A tryptophan stands out on the surface of the LpdD-like chaperone-like domain-containing protein from Bacillaceae, the target here. It lies on a helix among phenylalanine, methionine, asparagine and glutamate side chains, so the site offers both greasy and polar partners. The binder is a nanobody, and numbering runs sequentially along each chain as shown.

Target sequence: MVKCEITRVGEDDLILVTGGTKPHIGAIVLCTWDGIQAHVVSHGLPHHKEEKLYIELAQLWCTTFKKNVVLTGGIHIDNATKEDIEMLVNKTWESFFLLMANNKVSIIK

Starting nanobody: DVQLVESGGGLVQPGGSLRLSCAASESKWVASYDAWYRQGPGEQRELVAVIHAHGVVYYADSVKGRFTISRDNAKNMVYLLMSNLRPEDTAVYYCNRQQAVPWGQGTQVTVSS

A model of the two together, with the target as the first chain:
């Protein structure tokens, strides 16, 4: 199961993405909107591979809603097969798209 | 990286339909997600729809129920089927993979009587 949870920090967003059997912090991404484009800074923890996925999620949020966002969390399954990883990635995108759809107060000019 | 080419735009009456296509040049590269955006006159580019490689989709509220995004991974093609078109759908439509730059030239859709 993958959860995406959002907290407003003023006009900025903080998103926590967690899932798998042993969730913990595996990466953190800051994406800032400068009025024209998104700028990404990230850090992945050792032995955790969700940084690339989290960059994609944060960048999509930032460019869609034109808001600064911090996205963090972690997704982990011990002894995951290739099929397990693909399922977790799909569940992550499903949960994230639901979060985007429920973000009704965004202003896209 | 991969150049995306939009096509299928045109002039259509309100209530009409169009199917937009997005082709990667000769590459078989498969991205995590593809998206359609649009930009009307004097407006910022806005997200229309997103499709993840395994078929999970997102639609902007303004087009939900009228537009369908789809993807053919074998042909490296992304489509946007637009139905029940309205004048406010008039824009240049762009496809994009994972926010890659540069953006393509887009395809113009004009909905007018």
């Amino acid at each position: 199961m993958v959860k995406c949870e959002i907290t407003r920090v003023g006009e900025d967003d903080l998103i926590l993405v967690t899932g798998g059997t042993k969730p913990h912090i595996g990466a953190i991404v800051l994406c800032t909107w400068d009025g024209i484009q998104a700028h990404v800074v990230s850090h992945g923890l050792p032995h955790h591979k969700e940084e690339k996925l989290y960059i994609e999620l944060a960048q999509l949020w930032c460019t869609t809603f034109k808001k600064n966002v911090v996205l963090t969390g972690g997704i982990h399954i011990d002894n995951a097969t290739k099929e397990d990883i693909e399922m977790l990635v799909n569940k992550t995108w499903e949960s994230f798209f639901l979060l985007m759809a429920n973000n009704k107060v965004s202003i896209i000019k | 990286d991969v150049q995306l080419v939009e096509s299928g735009g045109g002039l259509v009456q309100p209530g009409g339909s169009l199917r937009l296509s997005c082709a990667a040049s000769e590459s078989k590269w498969v991205a995590s997600y593809d998206a359609w955006y649009r930009q009307g006159p004097g407006e910022q580019r806005e997200l229309v729809a997103v499709i993840h490689a395994h078929g999970v989709v997102y639609y902007a509220d303004s087009v939900k129920g009228r537009f369908t995004i789809s993807r053919d991974n074998a042909k490296n093609m992304v489509y946007l089927l637009m139905s029940n078109l309205r004048p406010e759908d008039t824009a240049v439509y762009y496809c994009n993979r994972q926010q890659a730059v540069p953006w393509g030239q887009g395809t113009q859709v004009t909905v007018s009587s």

The tryptophan is the target's Trp93. In the starting model, the binder's Tyr33 (first binding loop, CDR1) packs on it, and His52 (second loop, CDR2) packs on it and hydrogen-bonds to it. Val56 and Tyr58, also in CDR2, lie against the target's Phe97, while Gln98 and Gln99 in the third loop, CDR3, reach Glu56, Gln59 and Thr63. All structures and binding outcomes here are computed from predicted interfaces, not measured, and whether any design really binds is unknown. Each step starts from the baseline, the best design so far.

The first step takes binder Tyr58 to Lys. The mutant is much less likely to bind, by the model. Tyr58 packs on the target's Phe97, Met100 and Ala101; with Lys58 the model finds no placement it trusts. A likely reason is that a charged side chain suits this largely nonpolar patch poorly. The baseline stays as it was.

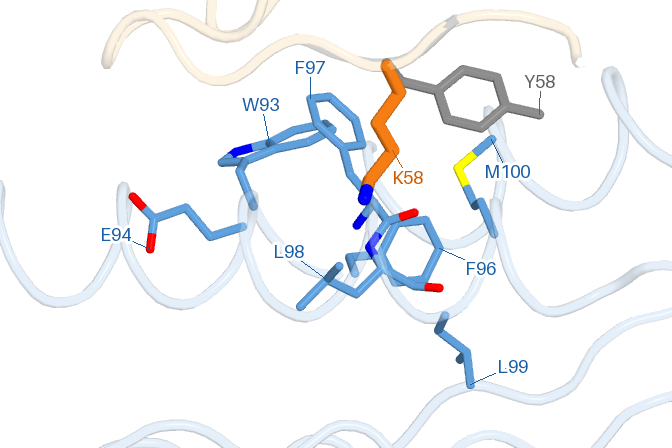
Tyr58 to Lys on the binder, with the old side chain in gray, the new one in orange and target residues including Phe97 and Met100 in blue. Only one of the repeated predictions is pictured each time, with dashes for its possible hydrogen bonds; the description keeps to bonds found in a majority of the models.

Next, the same residue goes from Tyr58 to Met, which is predicted to diminish binding, though less severely than Lys. Met58 still packs on Phe97 but loses Met100 and Ala101, and two contacts elsewhere disappear: Gln44 with Lys66 and Gln99 with Gln59. Methionine is nonpolar but lacks the broad aromatic ring, which may explain the thinner contact. The baseline keeps Tyr58.

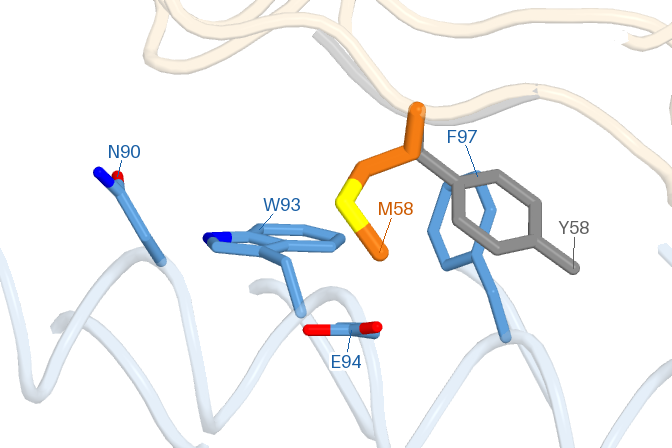
Tyr58 to Met on the binder, near the target's Phe97 and Trp93.

Two CDR2 mutations come together in the following step, His52 to Trp and His54 to Leu. By the model, the pair is much less likely to bind. In the baseline, His52 hydrogen-bonds to the target's Asn90 and Trp93, and His54 packs on Asn90; the double mutant has no reliable pose. Both changes put greasier side chains beside a polar asparagine, a plausible cause, but the step cannot say which one matters more. Neither is kept.

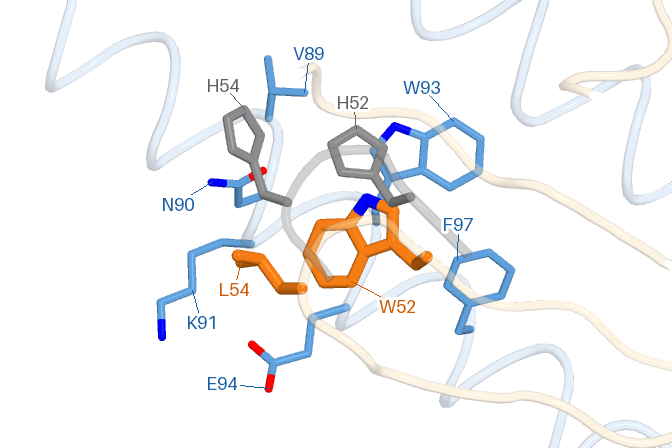
His52 to Trp and His54 to Leu on the binder, near the target's Asn90 and Trp93.

Val56, near the end of CDR2, now becomes Phe. This mutation is predicted to boost binding, and it enters the baseline. Val56 touches Glu94 and Phe97 of the target; Phe56 keeps both and adds Asn90 and Trp93. The larger aromatic surface probably suits this patch better. There is some cost, as His52 loses its hydrogen bond to Trp93, but it gains packing on Phe97, and Tyr58 now reaches Thr64.

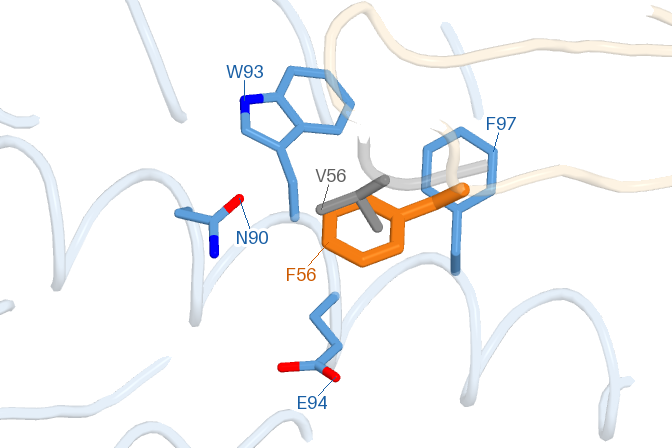
Val56 to Phe on the binder, facing the target's Asn90, Trp93, Glu94 and Phe97.

In CDR3, Gln99 to Ser is tried on this new baseline, and the result is much less likely to bind, by the model. The local contacts do not explain it: Ser99 still packs on the target's Gln59 and Thr63, and even hydrogen-bonds to Thr63 and to the backbone of Gln59. The recorded losses are at Tyr58, which no longer packs on Thr64 or Phe65. Gln99 stays.

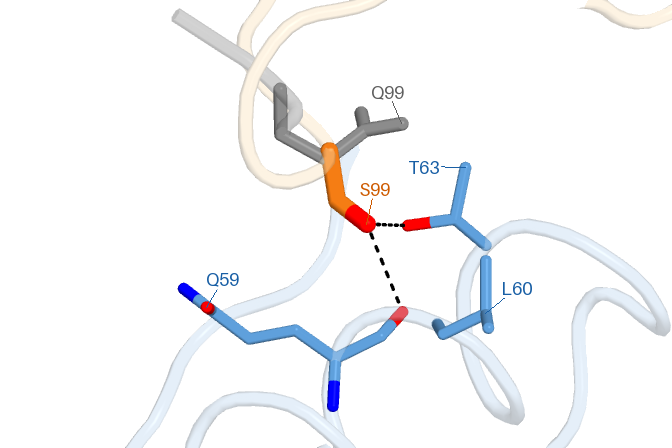
Gln99 to Ser on the binder, near the target's Gln59 and Thr63.

The next step pairs Phe56 to Trp with Tyr58 to Lys. Together they are predicted to diminish binding greatly. Phe56 had covered Trp93 and its neighbors, and Tyr58 had packed from Thr64 to Ala101; the model now commits to no pose. Lys58 already fared badly alone, so its charge may account for much of the loss, and Trp56 remains unjudged. The baseline is unchanged.

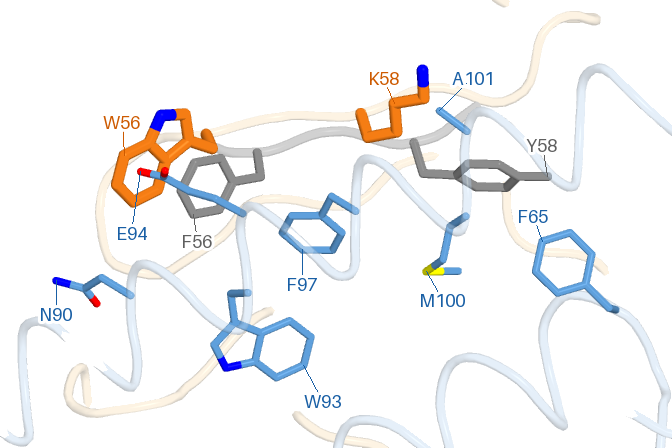
Phe56 to Trp and Tyr58 to Lys on the binder, near the target's Trp93, Phe97 and Met100.

Phe56 to Asn and Tyr58 to Gln follow as a pair, and again the design is much less likely to bind, by the model. Two aromatic rings that packed on Trp93, Phe97 and Met100 give way to smaller, polar amides, and no dependable pose remains. Losing both nonpolar surfaces at once is the probable reason, though their shares cannot be separated. Both rings stay in the baseline.

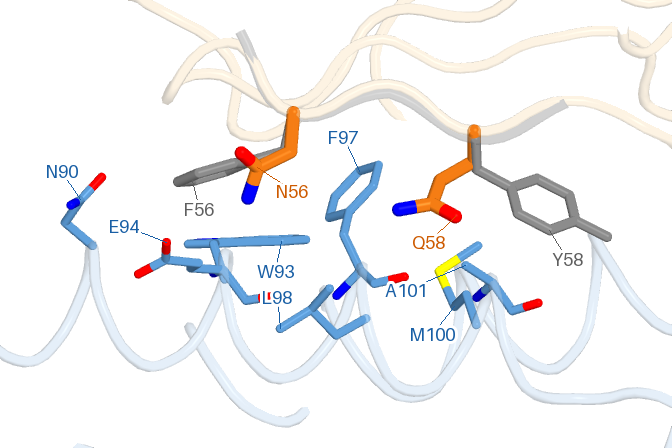
Phe56 to Asn and Tyr58 to Gln on the binder, near the target's Trp93, Phe97 and Met100.

Ala31 to Gly in CDR1 is then combined with Tyr58 to Gly. Binding is predicted to diminish greatly. Ala31 has no steady contact with the target, whereas Tyr58 has several, all given up by a glycine with no side chain. That loss may be why the pose becomes uncertain, but a part played by Gly31 cannot be excluded. The baseline does not move.

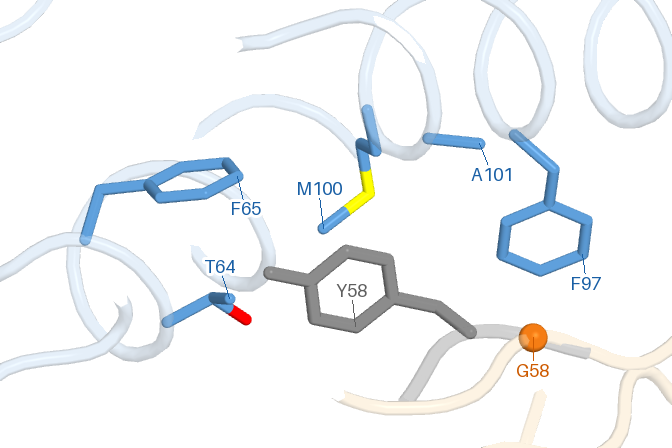
Tyr58 to Gly on the binder, near the target's Thr64, Phe97 and Met100.

Tyr58 to Gly returns, this time with Val101 to Tyr in CDR3. The pair is more likely to bind, by the model, and both mutations join the baseline. The binder shifts on the target. Gly58 only grazes Phe97, while Tyr101, replacing a valine without steady contacts, packs on Gln37 and hydrogen-bonds to Thr63 and the backbone of Ala38. Tyr33 also gains contacts, with Glu56 and the backbone of Leu60. The new tyrosine's contacts may repay those lost at position 58, but neither mutation was tested alone.

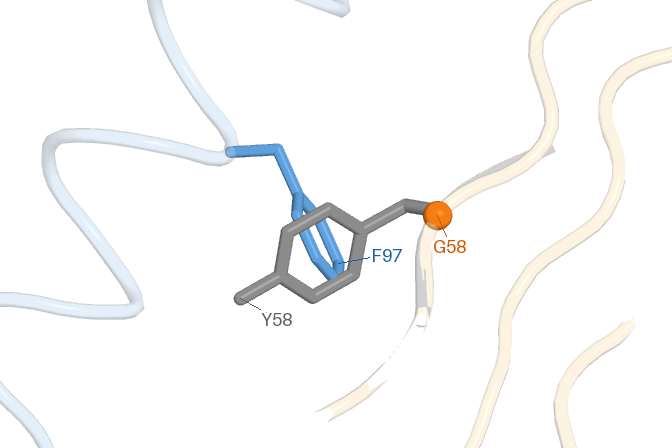
Tyr58 to Gly on the binder, near the target's Phe97.

With Gln98 to Tyr, also in CDR3, predicted binding is essentially unchanged. Gln98 hydrogen-bonds to the target's Gln59; Tyr98 instead packs on Ile55 and Gln59. Nearby, Tyr33 exchanges a hydrogen bond to the Leu60 backbone for one to Gln59. Packing seems to stand in for the lost polar contact, with no net gain. The baseline retains Gln98.

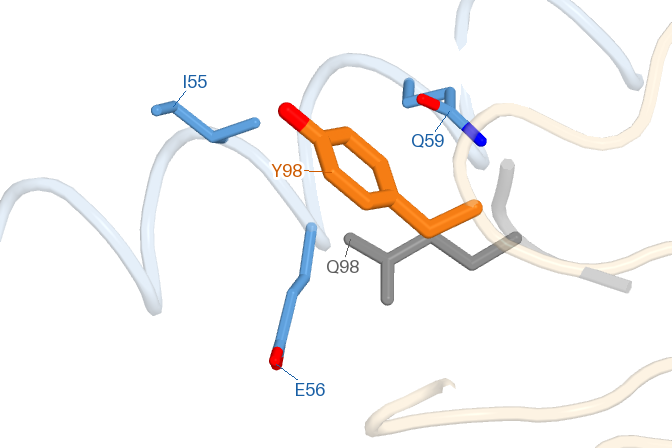
Gln98 to Tyr on the binder, near the target's Ile55 and Gln59.

His54 to Ser and Phe56 to Val are made together, and the outcome is much less likely to bind, by the model. His54 packs on Val89 and its backbone hydrogen-bonds to Asn90; Ser54 merely brushes Asn90. Val56 holds on to Glu94 and Phe97 but loses Trp93, and His52 loses its hydrogen bond to Glu56. Smaller side chains leaving less contact is a reasonable reading, with the blame shared. Both mutations are dropped.

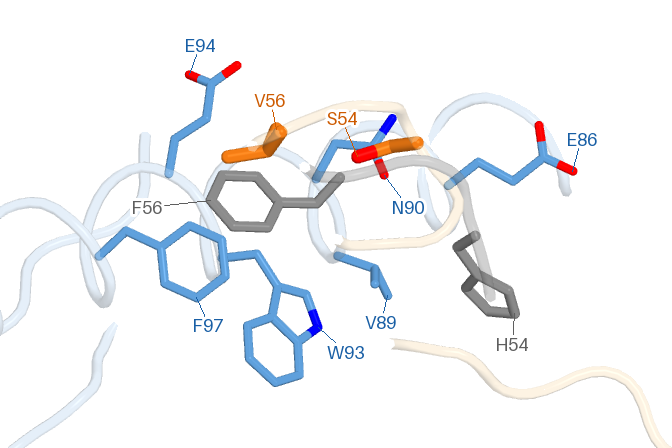
His54 to Ser and Phe56 to Val on the binder, near the target's Val89, Asn90 and Trp93.

Trp29 to Ser in CDR1 accompanies His54 to Ala. This pair, too, is predicted to diminish binding greatly. Trp29 has no steady contact with the target, so only the loss of the His54 ring, which packs on Val89, offers a direct explanation at the interface. Trp29 might matter in some other way; the step does not separate them. The baseline keeps both residues.

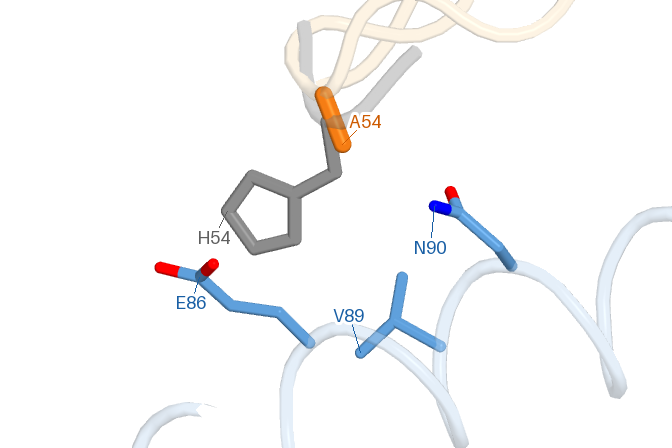
His54 to Ala on the binder, near the target's Glu86, Val89 and Asn90.

Gly58 to Ala adds just one methyl group, yet the mutant is much less likely to bind, by the model. Gly58 barely meets Phe97, and with Ala58 the pose is no longer trusted. Few contacts were there to lose, so they do not explain the result; tight space in the shifted pose is one possibility. Gly58 remains.

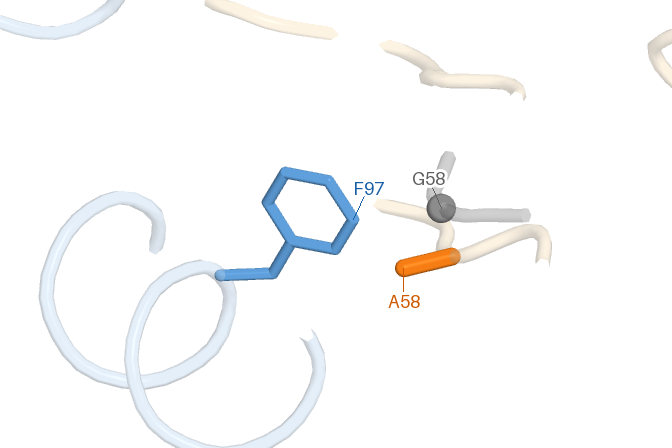
Gly58 to Ala on the binder, near the target's Phe97.

A larger side chain is tested at the same place, Gly58 to Ile, and it is likewise predicted to diminish binding greatly. Isoleucine is nonpolar, as is Phe97 beside it, but no credible pose results. Its bulk may be the difficulty, in keeping with the alanine result. The baseline still carries glycine.

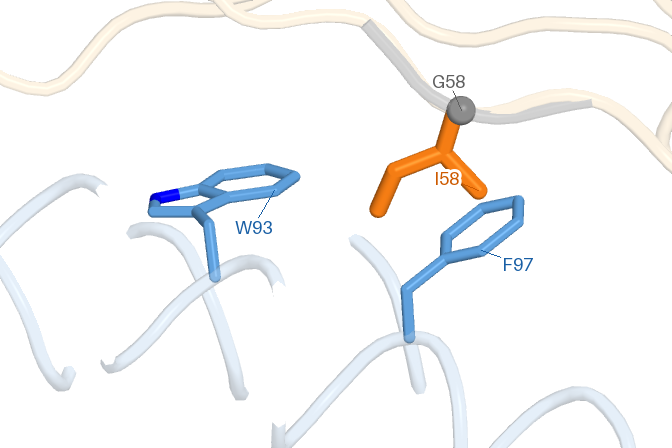
Gly58 to Ile on the binder, near the target's Trp93 and Phe97.

Gln99 to Ser is now repeated on the shifted baseline. Here it is more likely to bind, by the model, and is carried forward. Gln99 has no steady contact in this pose, whereas Ser99 packs on Gln59 and hydrogen-bonds to its backbone and to Thr63. The small polar side chain appears to suit the spot. Similar contacts accompanied a loss earlier, so the benefit seems to depend on the surrounding pose.

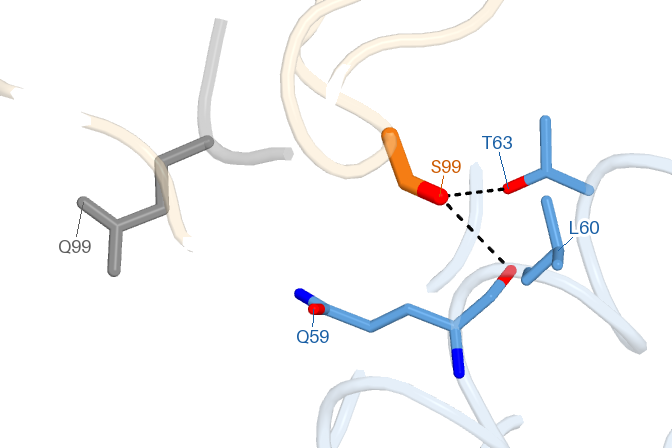
Gln99 to Ser on the binder in the shifted pose, near the target's Gln59 and Thr63.

His52 to Tyr and Gln98 to Asp are introduced together, and binding is predicted to diminish greatly. His52 hydrogen-bonds to Glu56 and Trp93 and packs on Trp93, while Gln98 hydrogen-bonds to Gln59; the double mutant has no pose the model supports. Asp98 brings negative charge into the neighborhood of Glu56, which may be unfavorable, but Tyr52 could be equally responsible. The baseline stands.

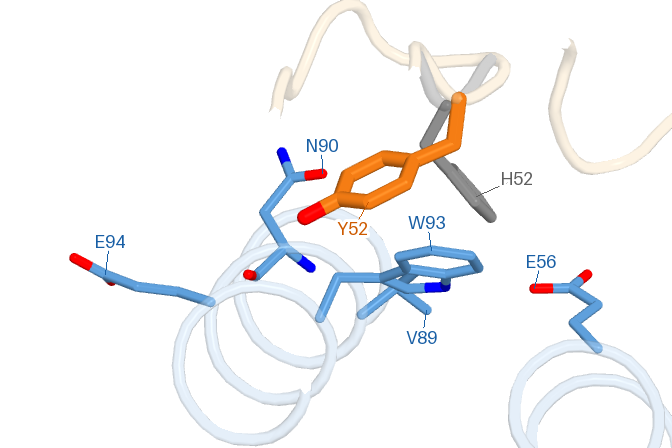
His52 to Tyr on the binder, near the target's Glu56, Asn90 and Trp93.

The best design overall is therefore the one reached with Ser99, carrying Phe56, Gly58, Ser99 and Tyr101. It is much more likely to bind than the starting nanobody, by the model.

Best design: DVQLVESGGGLVQPGGSLRLSCAASESKWVASYDAWYRQGPGEQRELVAVIHAHGFVGYADSVKGRFTISRDNAKNMVYLLMSNLRPEDTAVYYCNRQSAYPWGQGTQVTVSS

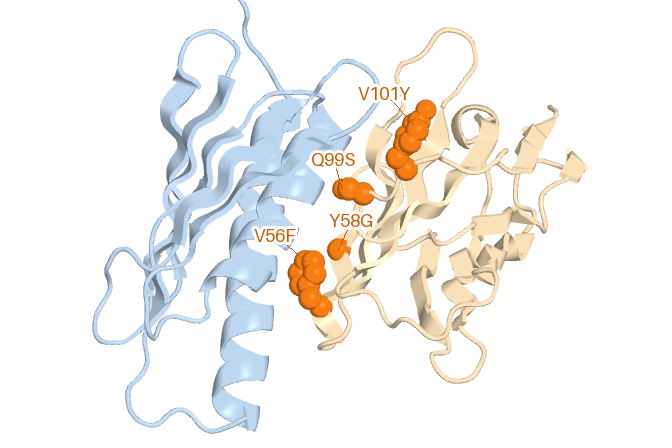
The whole complex, with the target in pale blue, the binder in pale orange and the side chains changed from the start as orange spheres.

For this target, the predictions favor a CDR2 that covers Trp93 and Phe97. Position 56 wants a large aromatic: Phe improved on Val, while Asn and a return to Val failed only in company with other mutations. His52 and His54 link the polar and greasy parts of the site, and every replacement tried was unfavorable, though always in a pair. Position 58 depends on the pose. With the original placement, Tyr outperformed Lys and Met; after the shift that came with Tyr101, Gly is favored and even Ala is not accepted. In CDR3, position 99 favors a small polar Ser, but only in the shifted pose, and position 98 accepts Gln or Tyr about equally. Tyr101 appears useful for reaching Ile36 and Gln37, though it was tested only alongside Gly58. What to avoid is a lysine facing the Phe97 and Met100 patch, or added bulk at position 58 once the pose has shifted. One weakness remains: the binder's Arg45 lies close to the target's Lys66, which carries the same charge.